Scientist: The target is a bacterial bacteriocin-protection protein: MKKRKTLDLQTREQWRAWLGQYHDAETEIWLVFHKRHTGRTSIGYNDAVEEALCFGWIDSIIRRLDDDRYARKFTPRKPDSKWSTANRRRYAVLKARGQLAPPGLKRAPTARSGDAPRPSASAVPRYIERALRSSPSAWKYFEQLAPSYRRMYIAWIDSAKRPETKERRLREALGLLAAGRKLGLK

The starting nanobody, numbered sequentially like the target, is: QVQLQESGGGLVQPGGSLRLSCAASGDFSSVYGVGWYRQAPGHQRELVAVKFTGYPPQYTESVKGRFTISRDNARKMVYLQMNSLKPEDTAVYYCNAFLIRRVRDDFEQYNYWGQGTQVTVSS

Co-folded model of the target and the binder:
């Protein structure tokens, strides 16, 4: 099993130094964050994402290390990767301020007509995703939900044993989502 | 290893100028980033300016347009030109040099600091 490479950094300047030295030589790195109760200093998450974007990198997975720490994985952005609304906004601000390095300029957001962003929550079963995408209003609201609420909808539908029950729950979910409502108690 | 020694601090009137110097010894050519930080009594150390090899300098907002960082590799020097000094610039100024080196399957951080030089801006 390959050991994760980690960095425990206190400032965005240290993170920018690593990116400047290794953005084109490494395929991943894990930044260590100290949980609030420790009182220890870590690079701010937003600052880390901004510097990563300056070098064509992006965050992805969070992993717990222990009771005091967690880590976030950063990797080079793939050329065809989809851009979140937040990261498009961050990129535009960074570009306007002249903060992007050359590798970040090469990884600019593209206007991808016809491509819908996938939810960043847990995996969405294909039959659920297909149904959601068939209703533009339901899909729009589902994408706006916090990951926990998306997971509640998915779990409620997918946990049913019988196909008939799955279909009934899916129809109810589409109605609720199209009306801009969260899943109630079930 | 790199060792850093600051000089050029002192007392200056508001609106005046100072040039801080930071003399490096050891393997300065391997250093990727250089910077200046400052610390006023009762405050946390804060970034003033940083210069990474191959990239433009970056400055904290309160000093933009007034301060200029530069690096002279041949002389192993880092400078901070401070113009239009204000009372709030009063602090101990620290030279900083930084690099991250790949060592086998890991990364080692090397973070070097000088002893500091006092800058005082008052009438």
């Amino acid at each position: 099993m390959k050991k994760r490479k980690t960095l425990d950094l206190q400032t965005r300047e240290q993170w920018r130094a690593w990116l400047g030295q290794y953005h084109d030589a490494e395929t991943e790195i894990w930044l260590v964050f100290h949980k609030r109760h420790t009182g220890r200093t870590s690079i701010g998450y937003n600052d880390a994402v901004e510097e990563a974007l300056c070098f064509g990198w992006i965050d992805s997975i969070i992993r717990r290390l222990d009771d005091d720490r967690y880590a976030r994985k950063f990797t080079p952005r793939k050329p065809d990767s989809k851009w979140s609304t937040a990261n498009r906004r961050r990129y535009a601000v960074l570009k306007a301020r002249g903060q992007l390095a050359p590798p970040g300029l090469k990884r600019a957001p593209t206007a991808r007509s016809g491509d819908a962003p996938r939810p960043s929550a847990s995996a969405v079963p294909r039959y659920i995703e297909r149904a959601l995408r068939s209703s533009p209003s339901a899909w729009k609201y589902f994408e706006q939900l916090a990951p926990s609420y998306r997971r509640m909808y998915i779990a409620w539908i997918d946990s049913a044993k019988r196909p008939e029950t799955k279909e009934r729950r899916l129809r109810e979910a589409l109605g609720l989502l199209a009306a801009g409502r969260k899943l109630g108690l079930k | 290893q790199v060792q850093l020694q600051e000089s050029g601090g002192g007392l200056v009137q508001p609106g005046g100028s100072l040039r801080l110097s930071c003399a490096a010894s050891g393997d300065f050519s391997s250093v990727y980033g250089v910077g200046w930080y400052r610390q006023a009594p009762g405050h946390q150390r804060e970034l003033v300016a940083v210069k990474f090899t191959g990239y433009p300098p970056q400055y904290t907002e309160s000093v933009k347009g007034r301060f200029t960082i530069s690096r002279d590799n041949a002389r192993k020097m880092v400078y901070l030109q401070m113009n239009s000094l204000k009372p709030e610039d009063t602090a101990v100024y620290y030279c900083n040099a930084f690099l991250i080196r790949r060592v086998r399957d890991d990364f080692e951080q090397y973070n070097y600091w000088g002893q500091g030089t006092q800058v005082t801006v008052s009438s």

All structures and binding outcomes here are computed, with no measurements behind them.

Should I prioritize F98H with R102H? In the binder's CDR3, F98 rests on target A17, while R102 contacts target Y22 and forms a salt bridge with E26, near K5.

Colleague: No, predicted binding falls sharply, and no reliable pose emerges. Shorter, mostly neutral histidine probably loses the salt bridge, though either change could be responsible.

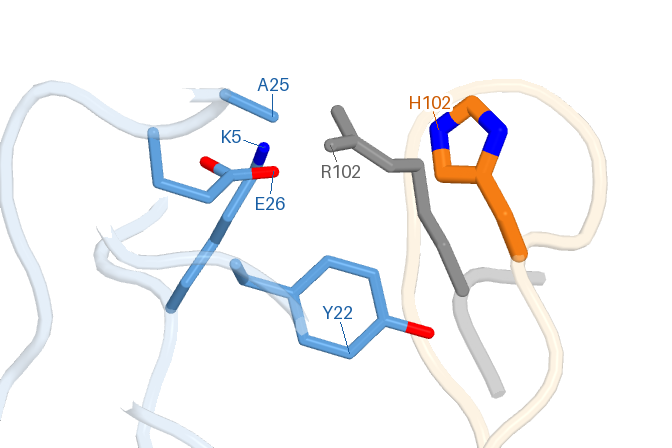
R102H overlaid on the earlier pose near target K5, Y22, A25 and E26, with the old side chain gray, the new orange and target residues blue. Each close-up shows one of several predicted models, with close polar atoms joined by dashes; the discussion ignores those that don't recur across predictions.

Scientist: Binder Q58 grazes target R16, and F107 nestles against target L7, W18, Y22, E26 and I29. Is weaker binding expected from Q58H with F107S?

Colleague: Yes, far weaker binding is predicted, with no dependable pose. Serine probably cannot fill that largely hydrophobic patch, although its effect isn't isolated.

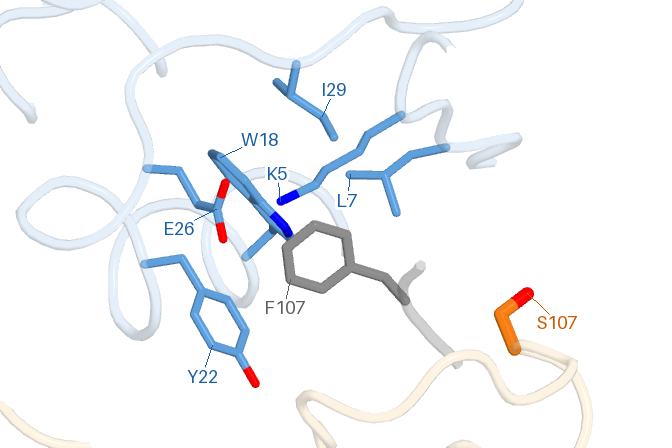
F107S overlaid on the earlier pose, beside target L7, W18, Y22 and I29.

Scientist: Does R102Y alone, replacing the arginine that meets target Y22 and E26, strengthen or weaken the modelled complex?

Colleague: It greatly weakens the predicted complex, leaving the pose uncertain. Both ring replacements fare poorly, suggesting that target E26 favors arginine's reach and positive charge.

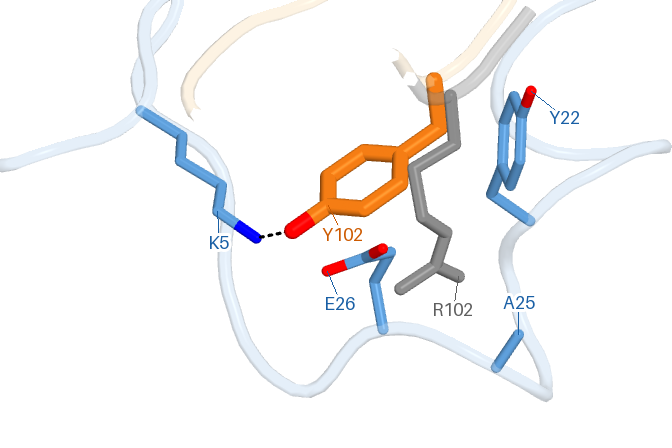
R102Y beside target K5, Y22, A25 and E26.

Scientist: Binder D105 and D106 only brush target K5 and T6, respectively. Does D105G with D106S enhance computed binding?

Colleague: No, predicted binding is essentially unaltered, so the starting design remains the current lead. G105 still brushes target K5, and S106 has no lasting contact. These acids apparently contribute little here.

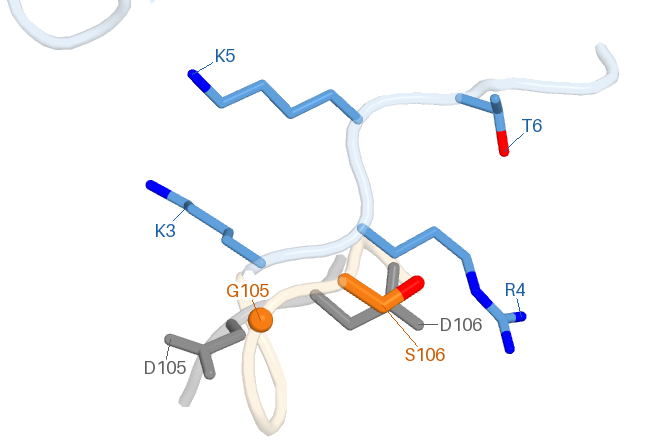
D105G and D106S near target K3, R4, K5 and T6.

Scientist: Should I prioritize Y32F with I100V? In CDR1, Y32 lies against target A17, G20 and Q21. Binder I100 touches target W18 and Y22, and its backbone hydrogen-bonds to Q21 and Y22.

Colleague: There's no particular reason to, as predicted binding is about unchanged. Those contacts persist, and binder Y55 adds one with target G20. The lost hydroxyl and methyl groups seem dispensable.

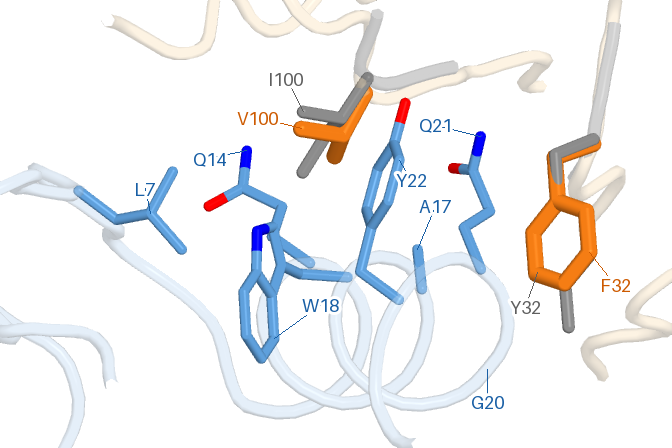
Y32F and I100V with target A17, W18, G20, Q21 and Y22.

Scientist: Binder Q109 hydrogen-bonds to the backbone of target D8. Would you expect Q109N to bind less well?

Colleague: No, better binding is expected, and it becomes the current lead. N109 settles against target L9, while framework Y37 gains a hydrogen bond to target E13. The shorter amide may let the binder sit differently.

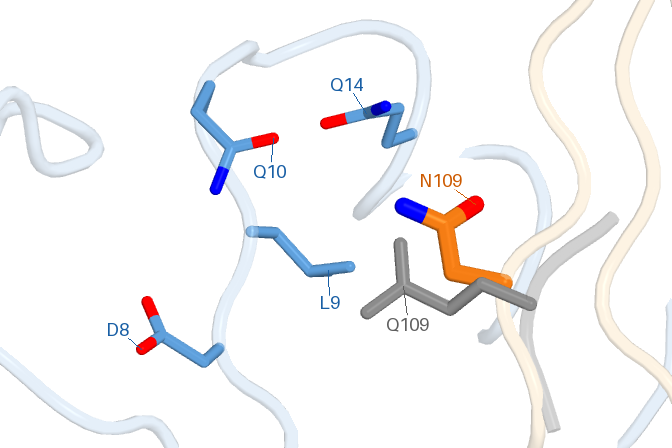
Q109N beside target D8, L9, Q10 and Q14.

Scientist: In CDR2, F52 contacts target E13, R16 and A17, while Q58 skims target R16 and Q99. Does F52L with Q58R strengthen or weaken the predicted complex?

Colleague: It strengthens the modelled complex, and both changes carry forward. L52 keeps target R16 and A17. R58 lies along target R16 and forms a salt bridge with E51, which may outweigh repulsion from target R12 and R16. Neither change is tested alone.

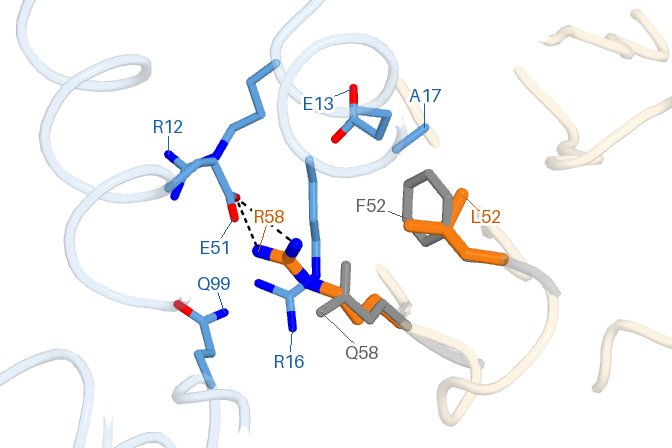
F52L and Q58R near target R12, R16, A17 and E51, with the old binder overlaid on the new pose.

Scientist: Does Y32N with N109S enhance predicted binding? Y32 covers target A17, G20 and Q21, and N109 touches target L9.

Colleague: No, computed binding is about the same, so the current lead stays. N32 hydrogen-bonds to target Q21, and S109 to target D8's backbone. Elsewhere, binder R58 gains a salt bridge to target E13, but I100 loses its backbone hydrogen bonds. Gains and losses may cancel.

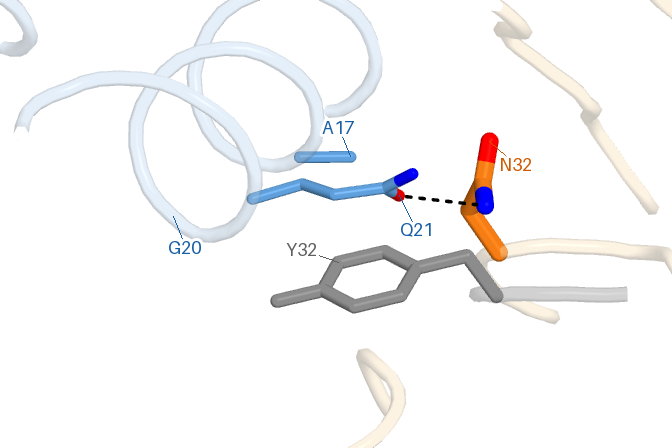
Y32N beside target A17, G20 and Q21.

Scientist: Binder R101 has only glancing contact with target Y22, as N111 does with target Q10 and Q14. Should I prioritize R101V with N111Y?

Colleague: No, predicted binding falls. V101 remains peripheral and Y111 presses on target Q14, while binder N109 loses target L9. The larger ring may shift the loop, but the contacts offer no clear explanation.

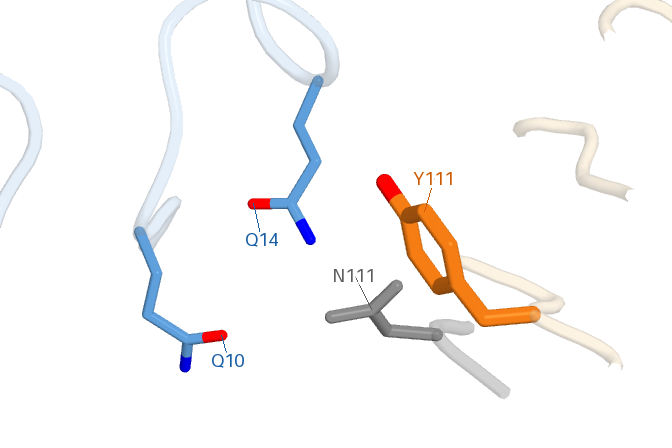
N111Y beside target Q10 and Q14.

Scientist: Binder G33 has no consistent contact, while F107 sits among target K5, L7, W18, Y22, E26 and I29. Is weaker binding predicted for G33T with F107Y?

Colleague: No, better binding is expected, making this the current lead. Y107 keeps most ring contacts and hydrogen-bonds to target E26, while T33 grazes target A17. The added bond plausibly helps, though T33 may contribute. Binder I100 loses a backbone bond to target Y22, and N109 loosens from target L9.

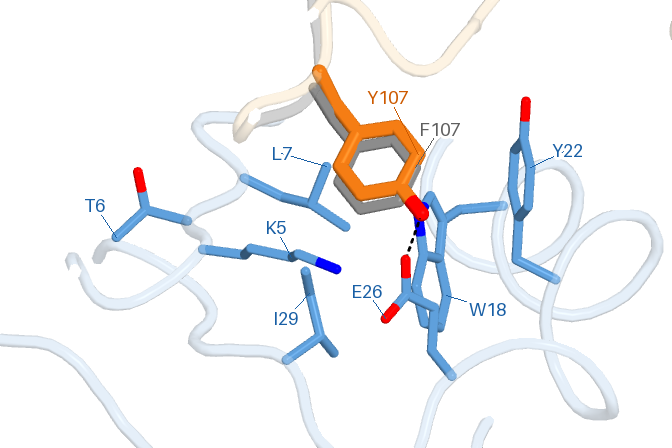
F107Y among target L7, W18, Y22, E26 and I29.

Scientist: Binder Y55 hydrogen-bonds to target G20's backbone and touches G20, F55, A101 and P102. Binder I100 meets target W18 and bonds through its backbone to Q21. Does Y55N with I100S strengthen or weaken the modelled complex?

Colleague: It weakens the predicted complex. N55 merely skims target R16, and S100 makes backbone bonds to target Q21 and Y22 but loses W18. Both small polar replacements probably sacrifice hydrophobic packing.

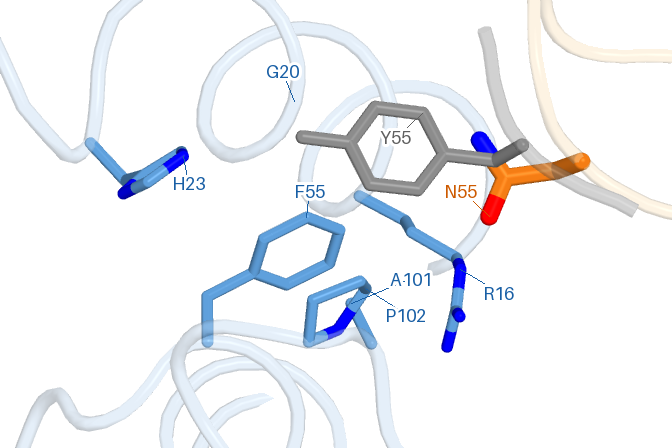
Y55N near target R16, G20, F55, A101 and P102.

Scientist: Does Y32D with L52P enhance computed binding? Y32 contacts target A17, G20 and Q21, hydrogen-bonding to G20's backbone, and L52 rests on target R16 and A17.

Colleague: No, it greatly reduces predicted binding. D32 retains only target A17, P52 makes no stable contact, and binder R58 stops packing against target R16. Proline may distort CDR2, and partly burying aspartate could also be costly.

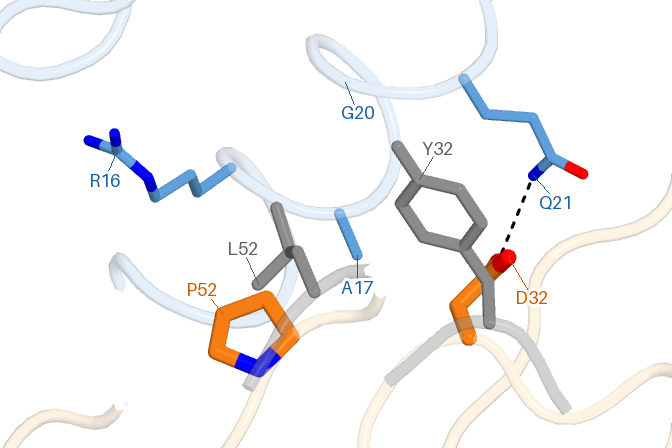
Y32D and L52P with target R16, A17, G20 and Q21.

Scientist: Binder T33 grazes target A17. R58 contacts target R16, pairs with E51 and hydrogen-bonds to Q99's backbone. Should I prioritize T33E with R58D?

Colleague: No, predicted binding drops steeply, without a trustworthy pose. Aspartate would probably repel target E51, and glutamate may crowd position 33.

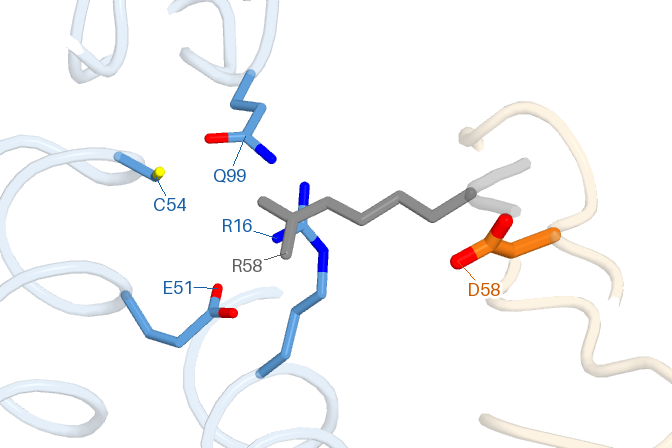
R58D near target R16, E51, C54 and Q99.

Scientist: Binder Y55 spans target G20, F55, A101 and P102, and D106 now forms a salt bridge with target K3. Would you expect Y55K with D106G to bind less well?

Colleague: Yes, weaker binding is predicted. K55 keeps only target F55, and G106 just brushes target K5. Losing the ring, the salt bridge or both could explain it.

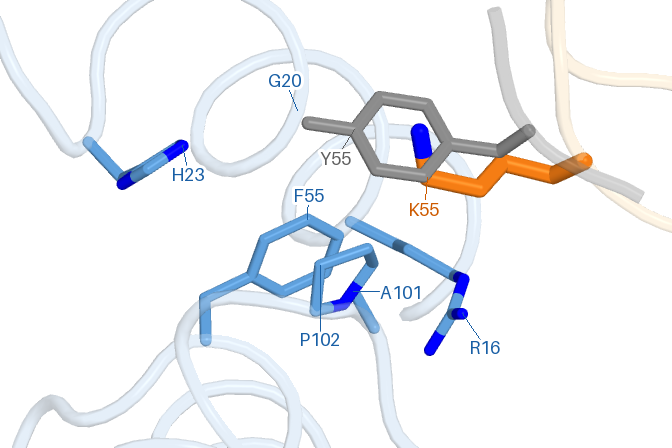
Y55K beside target G20, F55, A101 and P102.

Scientist: Binder Y32 still contacts target A17, G20 and Q21, while N109 scarcely reaches target D8 and L9. Does Y32R with N109Q strengthen or weaken the predicted complex?

Colleague: It strengthens the modelled complex and becomes the current lead. R32 leans on target Q21, and Q109 regains its bond to target D8's backbone. Binder I100 and R102 add packing against target A17 and Y22, respectively. Since asparagine beats glutamine earlier, the gain may come from R32 or the altered surroundings.

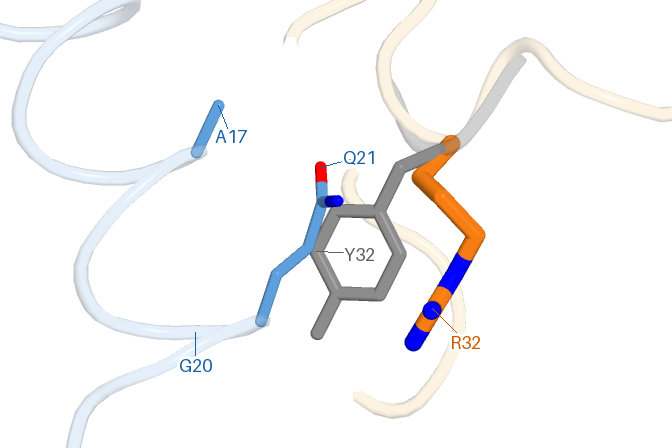
Y32R beside target A17, G20 and Q21.

Scientist: Which design is best overall?

Colleague: That one, with a confidently modelled interface and far better predicted binding than the start. It carries Y32R, G33T, F52L, Q58R and F107Y: QVQLQESGGGLVQPGGSLRLSCAASGDFSSVRTVGWYRQAPGHQRELVAVKLTGYPPRYTESVKGRFTISRDNARKMVYLQMNSLKPEDTAVYYCNAFLIRRVRDDYEQYNYWGQGTQVTVSS

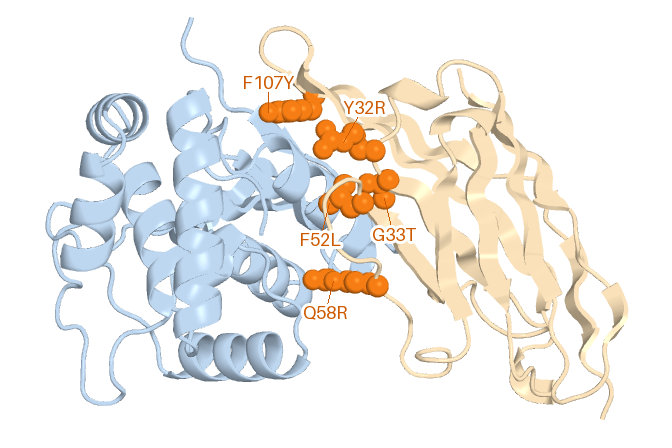
The final complex, with the target pale blue, the binder pale orange and side chains differing from the start as orange spheres.

Scientist: What does this target want from a binder?

Colleague: The predictions favor two aromatic anchors: Y107 against target L7, W18, Y22 and I29, with a hydrogen bond to E26, and binder Y55 against target G20, F55 and A101. They also favor arginines at binder 102 and 58, facing target E26 and E51, respectively. Hydrophobic binder residues L52, F98 and isoleucine or valine at 100 cover the target helix around A17. Binder positions 32 and 109 accept more variety, depending on context.

The predictions argue against replacing binder R102 with a ring. With less certainty, because the changes come in pairs, they also disfavor small polar residues at binder 55, 100 or 107, lysine at 55, proline at 52, and acids at 32, 33 or 58.